Researcher: The target is a YCII-related domain-containing protein from Bacteroidota: MKQYLITGYDHTDEGALKRRMDVRPHHLDGVHELLANNNYVMGGSILDDAGKMIGSVMVLQFETEEELEAWKKGEIYITAGVWETVDVKPFRVAVSVAM

The starting binder is a nanobody: EVQLVESGGGVVQPGGSLRLSCAASGFTFSDDNMYWYRQAAGIERELIASISSGGFTFYVDSVKGRFTISRDNSENTMYLQMNSLRAEDTGLYYCAKLRVTERGTTIYISRDADVWGQGTLVTVSS

Folding the sequences together gives this model.
């Protein structure tokens, strides 16, 4: 599978955190589907100095670019405007640990 | 040009029902995800429901179980069926699509680039 590093940053307006929290359960449902299909490697929230969520990092893997494009079209943090920018780069996991 | 026209708002008693419509033109409706937002007095617009191009739905907790979003791609129309209405549901209801632009490795999502119509007013009062 080809791996991708996905870095998303939220909008910075006063409503940004609420938008993330309102849809986060759906985002996590999507993560569980990715896990079930062997498409999810790891991920988490980017935090500011106060511990507030301001973005996300995900490492995903897919057999085809069509699967990656389908993920982009269905990801609630994209489609509901939680992220303002999302960078998607080819990636290779070098070292990981059991959680 | 992209146009989204909301209709179906009105005055209703608590516990009542309304069905909102969003007529869309100027883009390929069947390819896009669509959204309902609402704006109560003194509050910023908030997402309340979404429906993907493939029909997958999402609802915020405050409306889950009471509201149903749907789409009819042959009519370029999205709907919001609102049941068991409460006073806190009072507000202007907007439909929307977001502008999503991909350049190089980066996707840009602009909330301000979407065209907002006049909305449709829902008033829940006894």
């Amino acid at each position: 599978m080809k791996q991708y590093l996905i870095t998303g940053y939220d909008h910075t307006d006063e409503g940004a955190l609420k938008r993330r929290m309102d849809v986060r359960p759906h985002h996590l449902d999507g993560v569980h589907e990715l896990l079930a299909n062997n498409n999810y490697v790891m991920g988490g929230s980017i935090l500011d100095d106060a511990g507030k969520m301001i973005g996300s990092v995900m490492v995903l893997q897919f057999e085809t670019e069509e699967e990656l494009e389908a993920w982009k079209k269905g990801e609630i943090y994209i489609t509901a405007g939680v992220w303002e920018t999302v960078d998607v780069k080819p990636f290779r996991v070098a070292v990981s640990v059991a959680m | 040009e992209v146009q989204l026209v909301e209709s179906g708002g009105g005055v209703v008693q608590p516990g009542g029902s309304l069905r909102l419509s969003c007529a869309a033109s100027g883009f390929t409706f069947s390819d896009d995800n669509m959204y309902w937002y609402r704006q109560a007095a003194g509050i910023e617009r908030e997402l309340i429901a979404s429906i993907s191009s493939g029909g997958f739905t999402f609802y915020v907790d405050s409306v889950k179980g009471r509201f149903t979003i749907s789409r009819d791609n042959s009519e370029n129309t999205m709907y919001l069926q609102m049941n068991s209405l409460r006073a806190e549901d009072t507000g202007l209801y907007y439909c929307a699509k977001l502008r999503v632009t991909e350049r190089g490795t980066t996707i840009y999502i602009s909330r301000d680039a979407d065209v907002w119509g006049q909305g449709t007013l829902v008033t829940v009062s006894s």

Where do they meet?

Modeller: Every structure and outcome here is a computed prediction, unchecked by experiment. Numbering is sequential along each chain, with no antibody scheme.

The binder's CDR3 runs alongside a target strand, with T105, I107 and I109 making backbone hydrogen bonds to target V88, V86 and E84. Binder E102 and R111 form salt bridges with target K72 and D13. On the target's helices, Y35 of CDR1 hydrogen-bonds to the T79 backbone, and F58 of CDR2 rests against V23, H26 and I76.

Researcher: In the first step, how is binding affected by L98->R/R103->T/S110->A?

Modeller: Positively, by prediction, so this becomes the current lead. In CDR3, L98 only rests on target A80, while R98 also reaches G81 and hydrogen-bonds to the T79 backbone. Binder A110 newly grazes target H11 and G81, and position 103 has no steady contact either way. Arginine's long side chain suits a backbone carbonyl, but no edit is isolated.

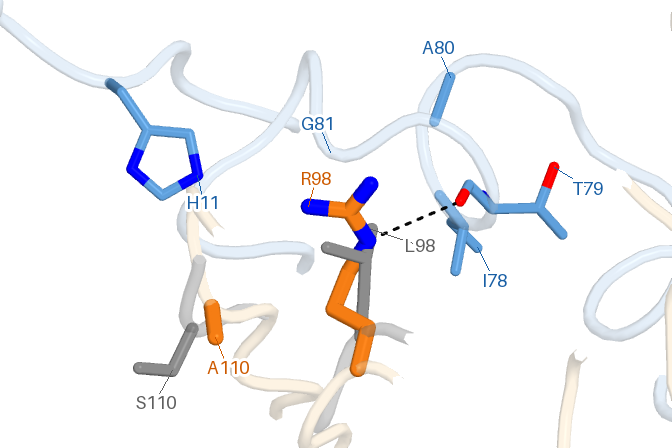
L98->R and S110->A near target H11, T79, A80 and G81, with old side chains gray, new ones orange and target residues blue. Throughout, dashed lines are the polar contacts of just the one model drawn; the description keeps to bonds found in a majority of the models.

Researcher: If V100->I/A110->T were the only difference from the current lead, would binding remain the same?

Modeller: No, it is predicted to increase, and both edits carry forward. The longer I100 brushes target I78, where valine makes no steady contact, and T110 stays lightly against H11 and G81. Elsewhere, binder F56 settles on target K73 and R111 gains a backbone hydrogen bond to H11. The added bulk may help seat the loops.

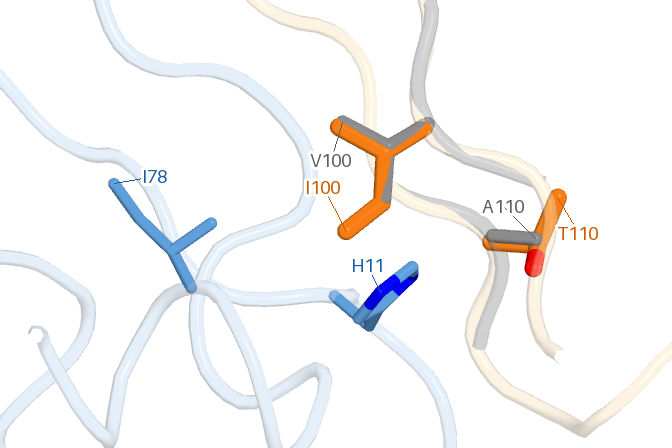
V100->I and A110->T beside target I78 and H11.

Researcher: Is binding diminished in the Y35->A/S53->D/R98->Y variant?

Modeller: Yes, predicted binding is diminished, so the current lead stays. Binder Y35 and R98 both hydrogen-bond to the target's T79 backbone. Alanine loses contact, and the new tyrosine lies on A80 and G81 instead. In CDR2, D53 loses serine's light touch on target K73, and S52 and F56 let go of it too. A new salt bridge from binder E46 to target K18 apparently cannot compensate.

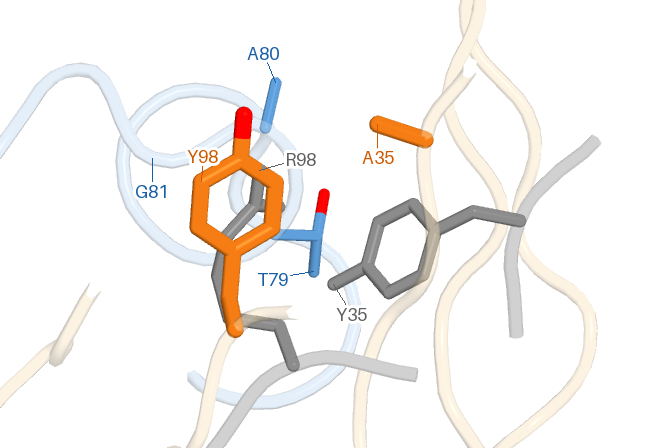
Y35->A and R98->Y around target T79, A80 and G81.

Researcher: Rate I109->T as an edit for binding.

Modeller: Very harmful, the predictions say, and it is dropped. Binder I109 sits against target I78 and W83. Threonine keeps the I78 contact and the backbone pairing with E84, and hydrogen-bonds to H11 and the W83 backbone, but no longer packs against W83. Binder R111 also leaves target R19. This spot seems to need nonpolar bulk more than polar bonds.

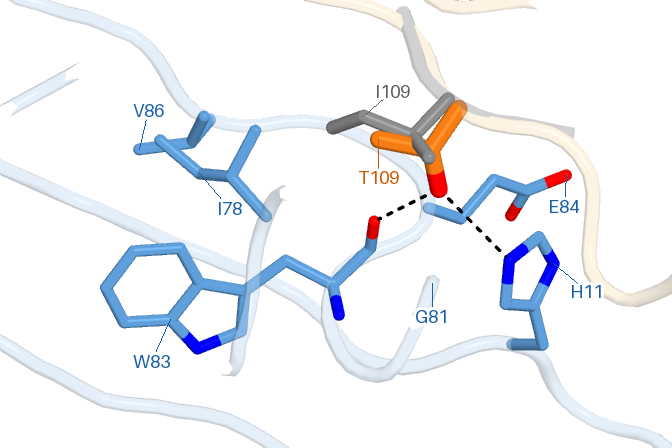
I109->T among target H11, I78, W83 and E84.

Researcher: Is R111->Y likely to hurt the interaction?

Modeller: Yes, it is expected to hurt, so arginine stays. Tyrosine keeps the backbone hydrogen bond to target H11 and still lies against H11, D13 and R19, even removing a positive charge beside R19. The contacts alone don't explain the loss, though attraction to the acidic D13 may outweigh that repulsion.

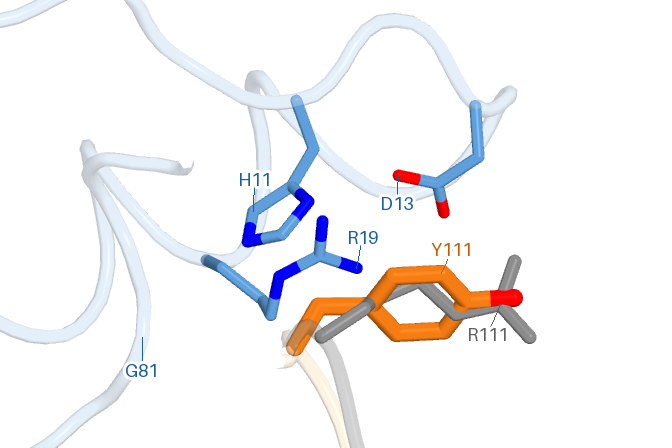
R111->Y beside target H11, D13 and R19.

Researcher: Suppose S53->G/G54->S/Y108->R were present. Would this be a poorer binder?

Modeller: Yes, a poorer one as modelled, and none is kept. Binder R108 rests on target T85, as tyrosine does. In CDR2, positions 53 and 54 stop brushing target K73, S52 loses its hydrogen bond to that residue's backbone, and F56 slips off it. Glycine allows unusual backbone angles, so moving it may reshape the loop.

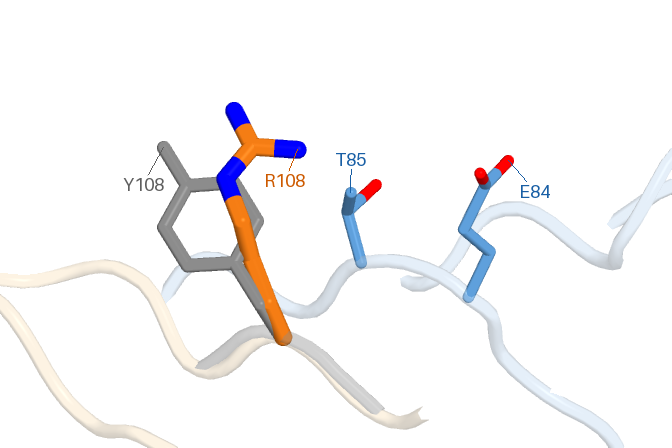
Y108->R next to target E84 and T85.

Researcher: How is binding affected by Y35->H/R111->Y?

Modeller: Very negatively, by prediction, and the current lead stands. The edits replace the tyrosine that bonds to target T79 and the arginine beside D13. The variant has no reliable placement, so its contacts can't be read. Since R111->Y alone costs less, the shorter histidine probably adds to the damage.

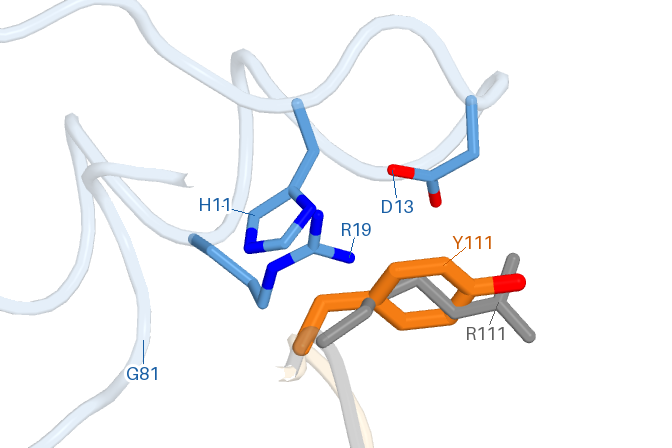
R111->Y with target H11, D13, R19 and G81.

Researcher: If F56->H/R98->S were the only difference, would binding remain the same?

Modeller: No, it is predicted to fall sharply, so both are discarded. Binder F56 covers target K73 and G74, whereas the smaller, more polar histidine makes no lasting contact. S98 loses arginine's bond to the target's T79 backbone, presumably for lack of reach. Binder R111 also loses its bond to H11 and its contact with D13. The two edits' shares can't be separated.

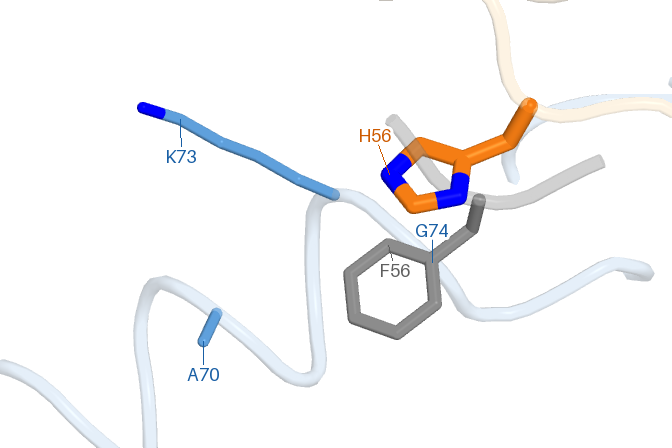
F56->H near target A70, K73 and G74.

Researcher: Is binding diminished in the T106->L/I109->L/R111->N variant?

Modeller: Yes, greatly diminished in the prediction, and it is set aside. Leucine at 106 lacks threonine's hydroxyl for bonding to target D87. Leucine at 109 stays nonpolar but branches differently from the isoleucine fitted against I78 and W83, and N111 removes the charge beside D13. Any of these could matter, but the complex is too uncertain to show new contacts.

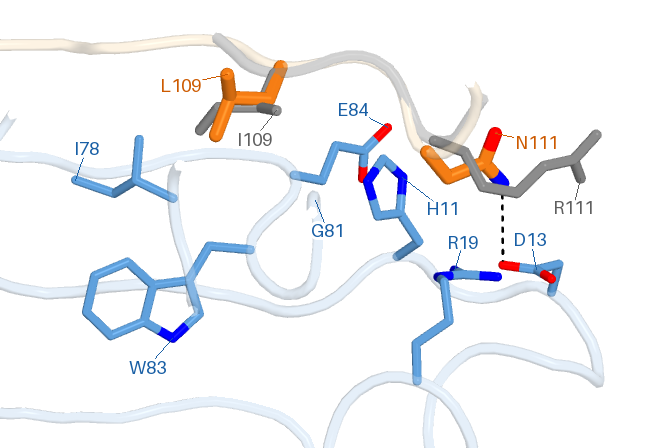
I109->L and R111->N among target H11, D13, R19, I78 and W83.

Researcher: Rate T105->F/I109->R for binding.

Modeller: Severely harmful, as computed, and neither is kept. No dependable binding arrangement emerges. In the current lead, T105 hydrogen-bonds to target D87, which a phenylalanine side chain cannot do. Arginine at 109 would bring a charge against the nonpolar I78 and W83. That fits the threonine result there, though either edit could be responsible.

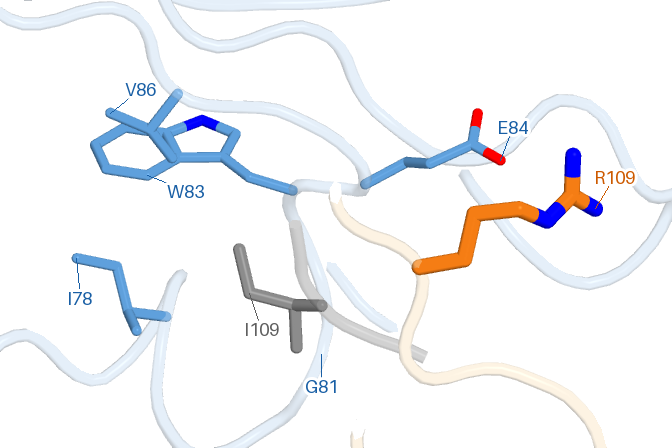
I109->R laid onto the earlier design's pose, near target I78, W83 and V86.

Researcher: Is Y108->R alone likely to hurt the interaction?

Modeller: No, predicted binding stays about the same, and the current lead keeps tyrosine. Both side chains lie on target T85, so arginine's hydrocarbon stem can probably stand in for the ring. This points to the CDR2 edits as the likelier cause of the loss with S53->G/G54->S/Y108->R.

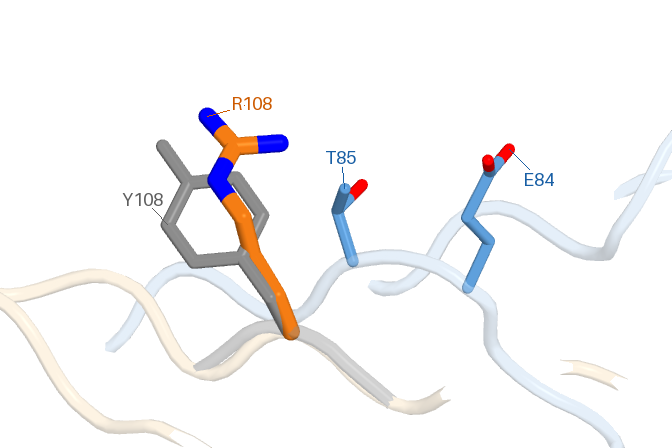
Y108->R beside target E84 and T85.

Researcher: Suppose I107->V/T110->S were present. Would the binder become poorer?

Modeller: Yes, it is expected to, so neither carries forward. Each edit removes a methyl group. Binder V107 keeps its backbone pairing and side-chain contact with target V86, but loses isoleucine's contact with K72. S110 grazes target H11 and G81 much as threonine does. The lost packing is a plausible cause, though not an isolated one.

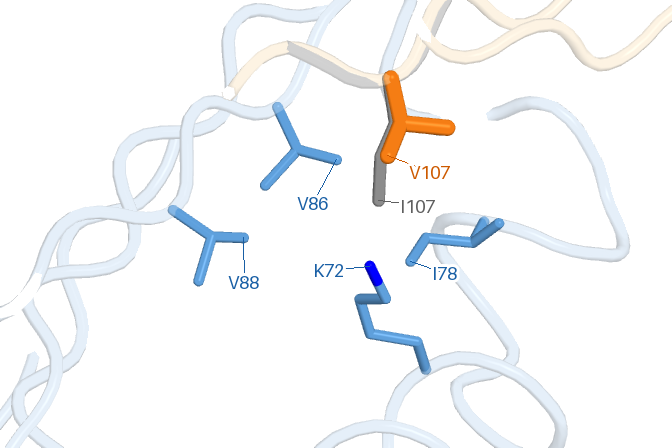
I107->V among target K72, I78, V86 and V88.

Researcher: How is binding affected by N33->D/T110->S?

Modeller: Very negatively, as modelled, leaving the current lead unchanged. Position 33 in CDR1 only skims target T79 before and after, and 110 keeps its light contacts. Binder R111 loses its backbone bond to target H11, but the contacts hardly explain so large a drop. The previous step shares T110->S and loses less, which casts suspicion on the new negative charge at 33.

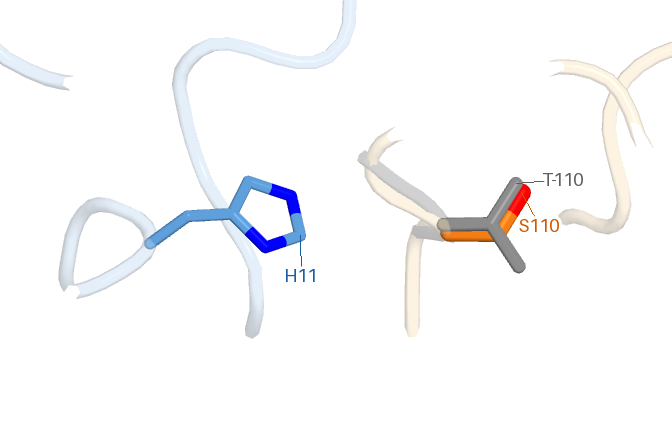
T110->S beside target H11.

Researcher: If S52->T were the only difference, would binding remain the same?

Modeller: No, predicted binding decreases, so serine stays. Binder S52 hydrogen-bonds to the target's K73 backbone. Threonine merely brushes K73 and T79, and binder F56 comes off K73 too. It still has a hydroxyl, but its extra methyl probably keeps that group from lining up.

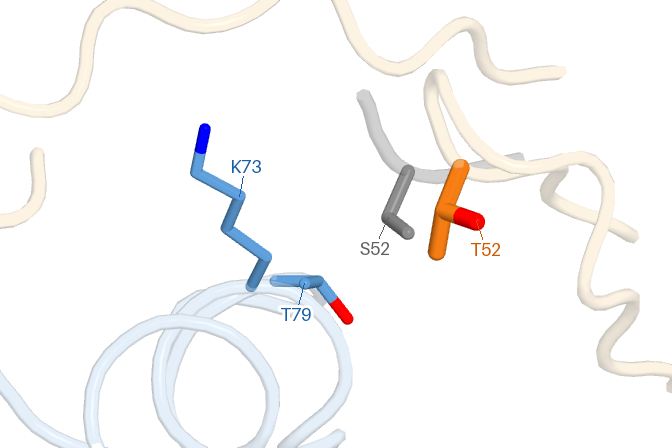
S52->T near target K73 and T79.

Researcher: Is binding diminished in the G54->S/R98->L variant?

Modeller: Yes, the predicted loss is large, and both edits are dropped. Restoring leucine trades the hydrogen bond to target T79 for contact with A80. Binder S54 loses glycine's faint contact with target K73, S52 loses its bond there, and F56 leaves K73 and G74. CDR2 loosens in both variants containing G54->S, which suggests that glycine helps shape this loop.

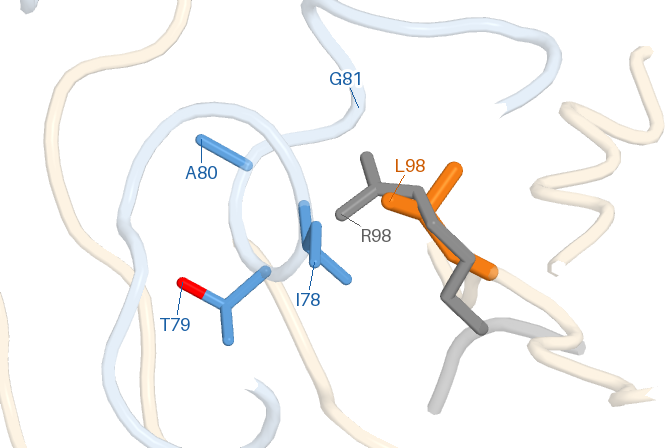
R98->L beside target I78, T79, A80 and G81.

Researcher: Rate S53->T as an edit for binding.

Modeller: Beneficial, by prediction, and it joins the current lead. Serine and threonine both touch target K73 only lightly, so the contacts don't explain the gain. The branched side chain might steady CDR2.

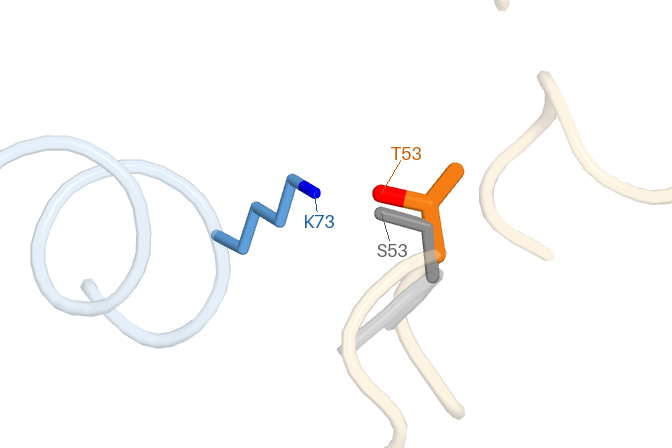
S53->T next to target K73.

Researcher: Which design is best overall?

Modeller: The one carrying S53->T/L98->R/V100->I/R103->T/S110->T, which is predicted to bind far better than the start, with a confidently modelled interface: EVQLVESGGGVVQPGGSLRLSCAASGFTFSDDNMYWYRQAAGIERELIASISTGGFTFYVDSVKGRFTISRDNSENTMYLQMNSLRAEDTGLYYCAKRRITETGTTIYITRDADVWGQGTLVTVSS

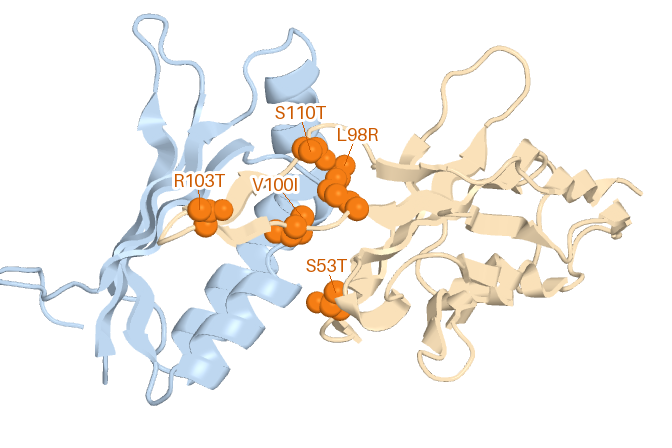
The whole final complex, with the target pale blue, the binder pale orange and side chains that differ from the start as orange spheres.

Researcher: What does this target want from a binder?

Modeller: The predictions favor a CDR3 paired backbone to backbone with target E84, V86 and V88. Along it, they favor threonines at 105 and 106 for bonding to target D87, isoleucine at 107 against K72 and V86, and especially isoleucine at 109 against I78 and W83. Binder E102 and R111 flank this stretch with charges opposite to target K72 and D13, while 108 accepts tyrosine or arginine.

On the helices, they favor long hydrogen-bond donors, binder Y35 and R98, reaching the target's T79 backbone. In CDR2, they favor a small S52 bonded to the target's K73 backbone, followed by T53 and G54, with F56 covering target A70, K73 and G74. Binder F58 supplies another aromatic contact, though like E102 it is never varied.

Single edits argue against threonine at 109 or 52 and tyrosine at 111. Combined edits argue, less certainly, against smaller side chains at 35, 56 or 107, replacing R98 or G54, and an acidic residue at 33.